# Mutating a minibinder against a Paenibacillus winged helix-turn-helix regulator

The site on this Paenibacillus winged helix-turn-helix transcriptional regulator poses a mixed chemical problem. Its helices present aliphatic and aromatic side chains alongside charged groups and a short loop, so a binder must cover a greasy surface while leaving polar atoms with partners or access to water. The starting design is an 83-residue helical minibinder. Every structure and outcome here is computed rather than measured.

Target sequence: MDTATDTLDKMAETFKLLGDRTRLAILGLLREKELCVCNIVDILHMSQPSISQHLRKMKAGGLVHERRQGKWTYYSLKVEDKPYIQQIVMEIPSQASKLKELDGPSLSTVSCD

Starting binder: GEEEEELERIRRILRRAKEEGNEREALRAVRSFLRRSGYSRRFVVRVILLIMMEFGNDEEEEEEDEQITEVLAELAAEYLIPQ

A model of the two together, with the target as the first chain:
């Protein structure tokens, strides 16, 4: 496998995926914790079809893991093989306060679990 | 600090370039600017993020996006991947 040229081509393809404000926001959330689609929809205030389409593209592009548990589908970062993406994702503005709103006072019934 | 003010200046430059259709020229200037010594790796990462947020588009965009993503890949390879 080619080294430098192949790497640049793959990086450019990855930057096409990253060049979307919504996908960057999703990655910033997933940096904090594994989330289901409904969590992401609630936090970002966007339509579920739109969020699902972004997640599908990122899964196909190798940026996220999809995990099915019961009736729920969870997403987490898949950036172990792309250290430069890890560095970029760490600098996306923090959305920890929005995650606290999701987890809010009290009941686990708020989650998709 | 000084890096935060510099990031804000770069953001304004990128935003003006987008409005005027001068993205390629602005990327050349930012890349030249980054080659000056003294900037942290974190600063370079944050500049890359600014470019993606200010110039980023869905895959529906024209061929110009391809040139932008090639520049981003080159910056990441130059600054974020061990040589």
């Amino acid at each position: 496998m080619d080294t430098a040229t192949d790497t640049l081509d793959k990086m450019a393809e990855t930057f096409k995926l990253l060049g979307d404000r919504t996908r960057l926001a999703i990655l910033g959330l997933l940096r904090e914790k594994e989330l289901c689609v409904c969590n992401i929809v609630d936090i970002l205030h966007m339509s579920q079809p739109s969020i699902s389409q972004h997640l599908r593209k990122m899964k196909a592009g190798g940026l996220v893991h999809e995990r099915r548990q019961g009736k729920w589908t969870y997403y987490s970062l898949k950036v172990e093989d792309k250290p430069y993406i890890q560095q970029i994702v760490m600098e996306i503005p923090s959305q920890a306060s929005k995650l606290k709103e999701l987890d809010g006072p009290s009941l686990s019934t708020v989650s998709c679990d | 600090g000084e890096e935060e003010e510099e990031l804000e200046r770069i953001r304004r430059i990128l935003r003006r370039a987008k409005e005027e259709g001068n993205e390629r020229e602005a990327l050349r200037a930012v890349r030249s600017f980054l080659r000056r010594s003294g900037y942290s790796r974190r600063f370079v990462v944050r500049v890359i993020l600014l470019i993606m947020m200010e110039f980023g588009n869905d895959e529906e965009e024209e061929e110009e996006d391809e040139q932008i993503t090639e520049v981003l890949a080159e910056l990441a390879a130059e600054y974020l991947i061990p040589q």

Mutations always refer to the binder. Each step is compared with the baseline, the best design up to that point.

Step 1. R46Q/E59R/A73K changes an arginine lying against target E91, a loop glutamate with no steady contact, and an alanine resting on target M11, A12 and F15. Computed binding goes down sharply. K73 reaches target L8 but leaves F15, as do binder I48 and T69, while Q46 only grazes target E91. The long lysine may wedge the surfaces apart.

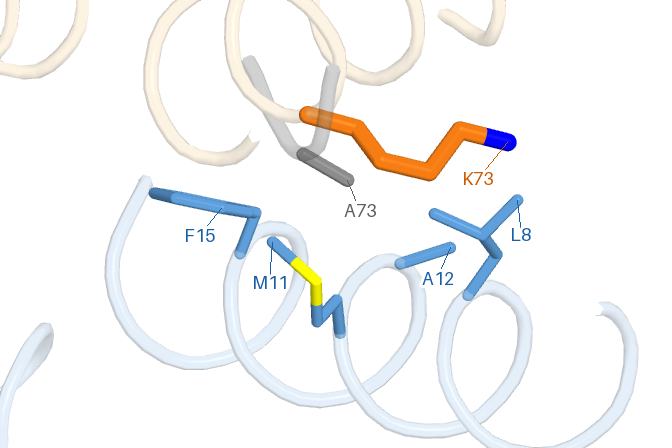
A73K beside target L8, M11, A12 and F15, with the old side chain gray, the new one orange and target residues blue. Each close-up shows one of several predicted models, with close polar atoms joined by dashes; the text counts only contacts that most of the models share.

Step 2. I48M/L49T/L80R replaces three aliphatic residues: I48 touches target F15 and I88, L49 meets target L24, E91 and I92, and L80 covers target Y84, Q87 and I88. Predicted binding is far weaker. The binder cannot be placed reliably, plausibly because polar groups replace two leucines on a largely hydrophobic surface.

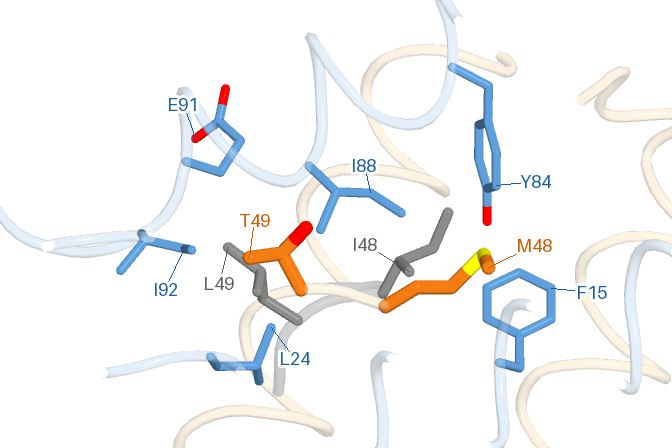
L49T and I48M with target F15, L24, Y84, I88, E91 and I92.

Step 3. M52L/N57G/I68V alters a methionine on target F15, L18 and L24, an asparagine whose backbone hydrogen-bonds to that of target G19, and an isoleucine without a steady partner. The modelled interface improves, and all three mutations enter the baseline. L52 keeps target F15 and L18, and G57 keeps the backbone bond. The contacts do not explain the gain, though leucine has less flexibility to lose and glycine may relax the loop.

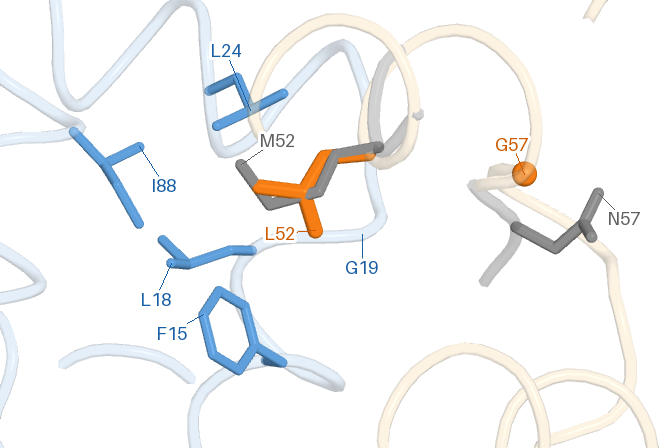
M52L and N57G near target F15, L18, G19, L24 and I88.

Step 4. R42I/L52A/E54D involves two salt bridges, from R42 to target E91 and from E54 to target R21, plus the leucine on target F15 and L18. The design is expected to be a much weaker binder. All three new residues merely brush the target. Lost charge pairing and reduced cover over target F15 probably both contribute.

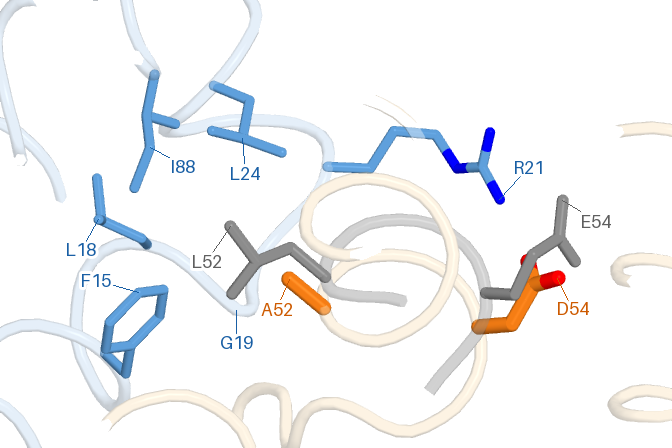
L52A and E54D with target F15, L18, G19 and R21.

Step 5. R46N/L49V/G56L changes the arginine on target E91, the leucine on target L24, E91 and I92, and a glycine skimming target G19. Computed binding is about the same, so the baseline stays. N46 hydrogen-bonds to target E91, which is also V49's only remaining partner. L56 leans on target G19, but the backbone bond from binder G57 disappears. New packing on target Y84 and I88 may offset the losses.

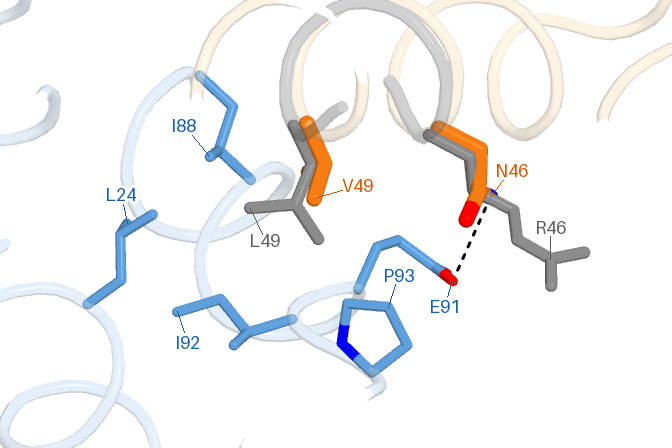
L49V and R46N beside target L24, I88, E91 and I92.

Step 6. R46M/E54Q/L80F replaces the arginine on target E91, the glutamate paired with target R21, and the leucine on target Y84 and Q87. The modelled interface deteriorates greatly. M46 and F80 retain their packing partners, but the salt bridge to target R21 and the backbone hydrogen bond to target Q87 vanish. These polar losses are a likely cause.

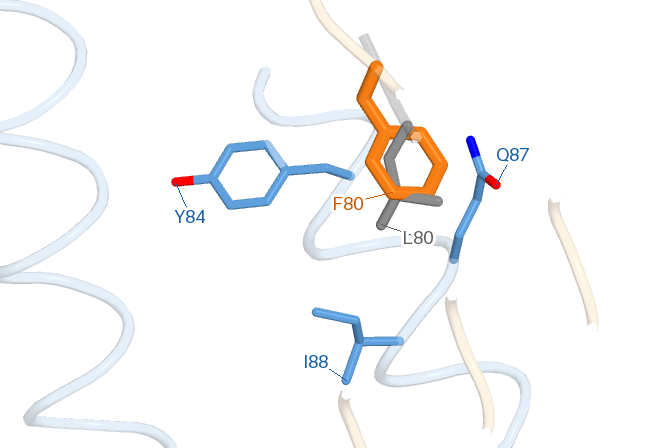
L80F with target Y84, Q87 and I88.

Step 7. V45A/T69G/L72A shortens a valine on target Q87, I88 and E91, a threonine on target A12, F15 and K16, and a leucine on target F15. The design is predicted to bind more tightly and becomes the baseline. A45 and G69 make only glancing contact, while A72 still meets target F15. Binder L49 gains target I88, binder D65 gains target K16, and binder I81 takes over target Y84 from L80. Together, the smaller side chains may let the helices settle closer.

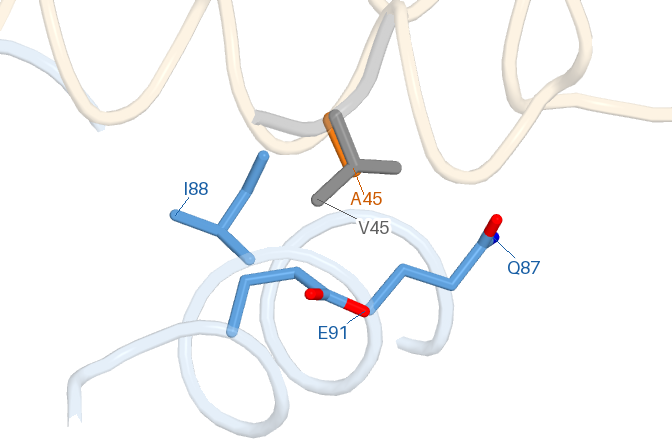
V45A next to target Q87, I88 and E91.

Step 8. E66K/E70Y/A73I changes two glutamates that graze target K16 and A12, respectively, and the alanine on target M11, A12 and F15. Predicted binding is much weaker. I73 keeps the alanine's partners, but K66 and Y70 find none, and binder I48 and D65 lose target F15 and K16. Bulk at position 73 may again hold the binder off, and K66 may repel the target lysine.

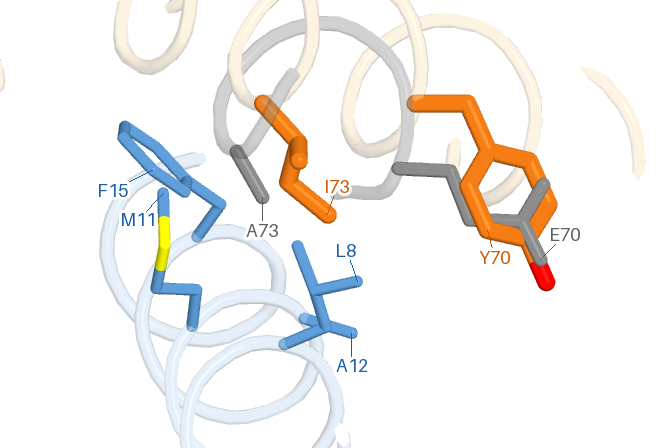
A73I and E70Y with target L8, M11, A12 and F15.

Step 9. R46Y/M53I/A76G replaces an arginine now salt-bridged to target E91, a methionine that touches target L24 and makes a backbone hydrogen bond to R21, and an alanine on target F15. Computed binding goes down steeply. No dependable arrangement emerges, so the cause is uncertain. The charge pair is necessarily lost, and another glycine could loosen the binder's fourth helix.

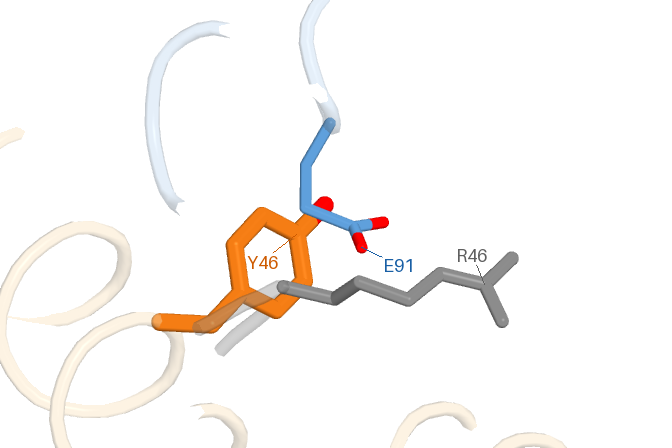
R46Y beside target E91.

Step 10. A45N/A77I/L80F enlarges an alanine skimming target Q87, I88 and E91, another skimming target L8 and M11, and the leucine on target Q87. The design is predicted to bind far more weakly. Yet N45 hydrogen-bonds to target Q87, I77 sits on target L8 and M11, and F80 adds target Y84. Crowding may outweigh these gains, since binder I81 leaves target M11 and, as in step 6, position 80 loses its backbone bond.

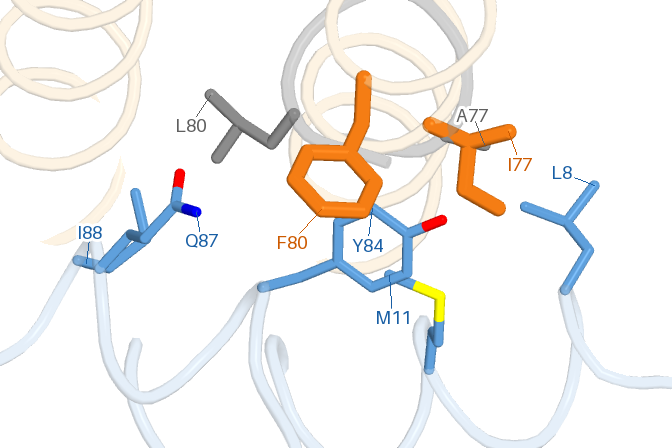
L80F and A77I with target L8, M11, Y84, Q87 and I88.

Step 11. A45V/L49P/L52Y restores valine at a lightly touching position and changes two leucines, L49 on target L24, I88, E91 and I92, and L52 on target F15, L18 and G19. The design is expected to be a far weaker binder. Its placement is too uncertain to assign contacts. Proline probably disrupts the binder's third helix, and tyrosine may not fit the leucine's space.

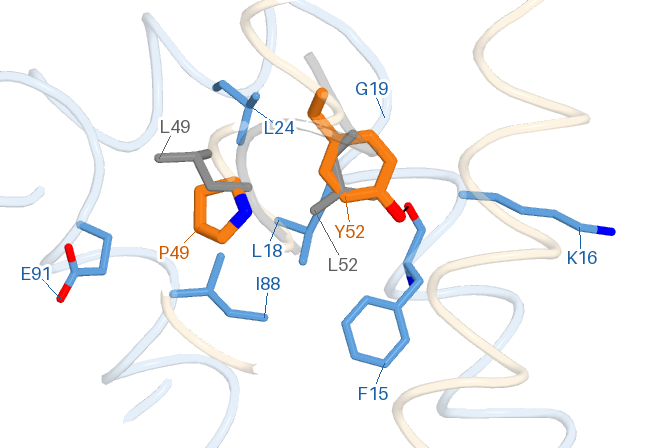
L52Y and L49P among target F15, L18, G19, L24, I88 and E91.

Step 12. E59A/E66R/A76Y alters the unengaged loop glutamate, the glutamate grazing target K16, and an alanine on target F15. The modelled interface deteriorates. Y76 spreads across target M11, F15, Y84 and Q87, while binder I48 loses target F15 and binder L80 loses target Q87. The ring seems to make its contacts at the expense of existing ones.

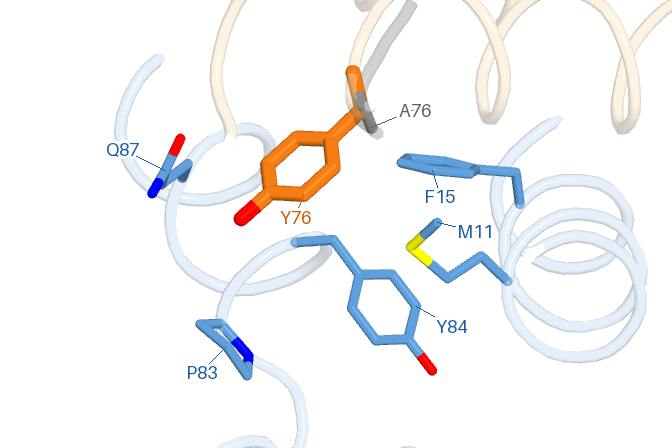
A76Y with target M11, F15, P83, Y84 and Q87.

Step 13. E6M/E70A/E74Q removes three negative charges: E6 has no steady contact, E70 brushes target A12, and E74 rests on target L8. Predicted binding is essentially unchanged, and the baseline is kept. M6 stays unengaged, and A70 and Q74 touch the same partners lightly, suggesting that these charges contribute little.

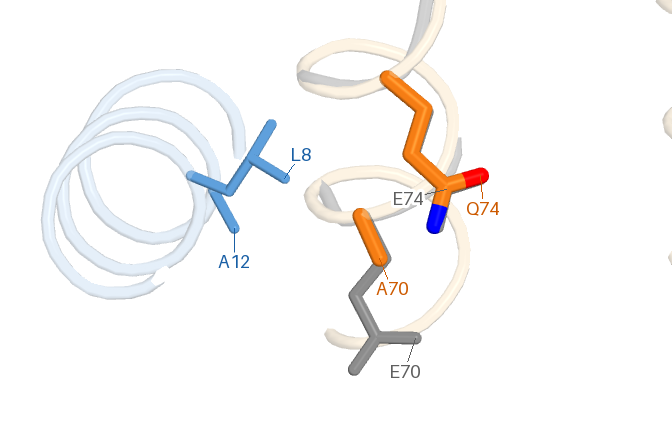
E74Q and E70A near target L8 and A12.

Step 14. I48N/L49F/D65Y changes the isoleucine spanning target F15 and I88, the leucine on target L24, I88, E91 and I92, and the aspartate against target K16. Computed binding goes down by a wide margin, with no trustworthy model of the complex. Burying an amide beside a bulkier ring would plausibly spoil the hydrophobic centre.

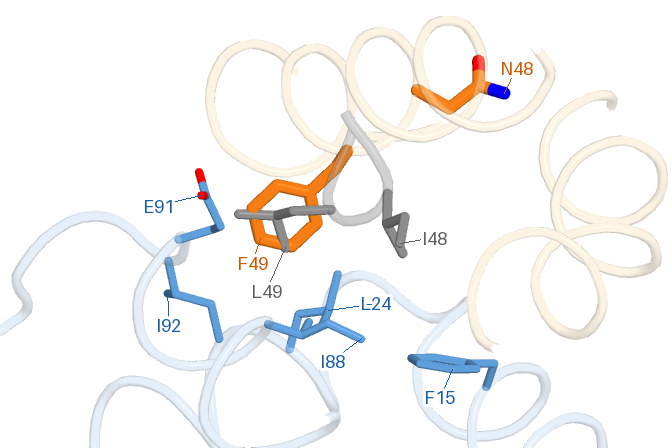
L49F and I48N with target F15, L24, I88, E91 and I92.

Step 15. L52W/E54D/G56S replaces the leucine on target F15, L18 and G19, the glutamate paired with target R21, and a glycine skimming target G19 and D20. Predicted binding is far weaker, and the binder's position is unresolved. Tryptophan may be too large here, and aspartate may be too short for the salt bridge, as step 4 suggests.

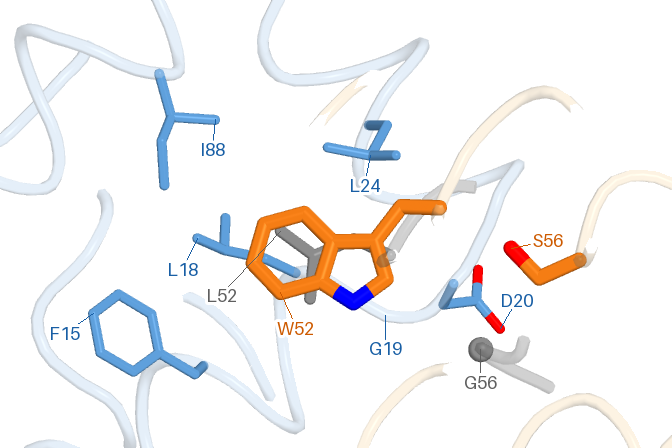
L52W and G56S beside target F15, L18, G19 and D20.

Step 16. R42M/A73V/E74G alters an arginine salt-bridged to target E91, the alanine on target M11, A12 and F15, and the glutamate on target L8. The modelled interface deteriorates severely. M42 touches target E91 without pairing charges, and G74 loses contact. V73 keeps its partners, but binder I48 leaves target F15, as in every step that enlarges position 73. Even valine may be too bulky, although its effect is not isolated.

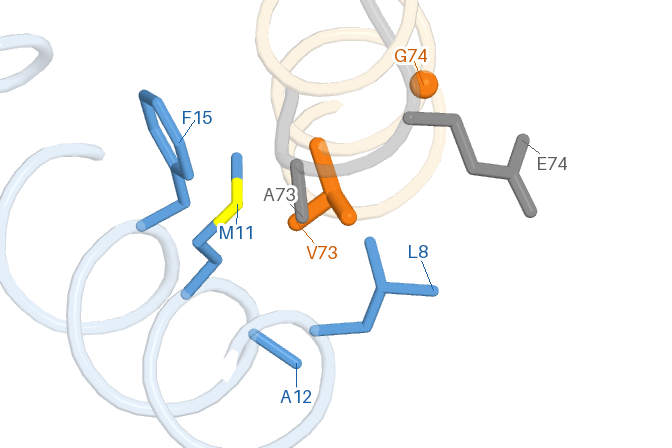
A73V and E74G with target L8, M11, A12 and F15.

The best design overall is the baseline from step 7. It carries V45A/M52L/N57G/I68V/T69G/L72A and is predicted to bind more tightly than the start.

Final binder: GEEEEELERIRRILRRAKEEGNEREALRAVRSFLRRSGYSRRFVARVILLILMEFGGDEEEEEEDEQVGEVAAELAAEYLIPQ

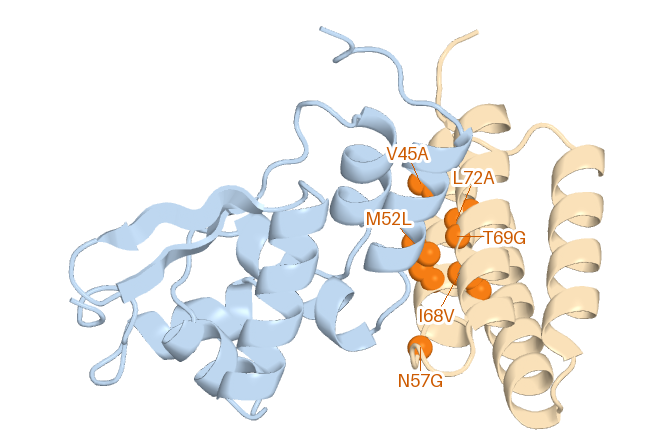
The whole final complex, with the target pale blue, the binder pale orange and side chains that differ from the start as orange spheres.

Because mutations come in groups, preferences at single positions are inferences. The predictions favor medium-sized aliphatic residues at binder positions 48, 49 and 52, covering target F15, L18, L24, I88 and I92. Around this centre they favor small side chains: alanine at 73 and 76, and A45, G69 and A72 as a set. At the edges they favor binder R42 paired with target E91, binder E54 paired with target R21, and backbone hydrogen bonds from binder M53, G57 and L80 to target R21, G19 and Q87. Binder R46 also pairs with target E91, though asparagine is tolerated there in one combination.

On the binder, the predictions argue against aromatic rings at 49, 52, 76 or 80, anything larger than alanine at 73, polar residues or proline in the hydrophobic centre, and loss of the salt bridges at 42 and 54. They favor a close fit around target F15 over extra contacts made by bigger side chains.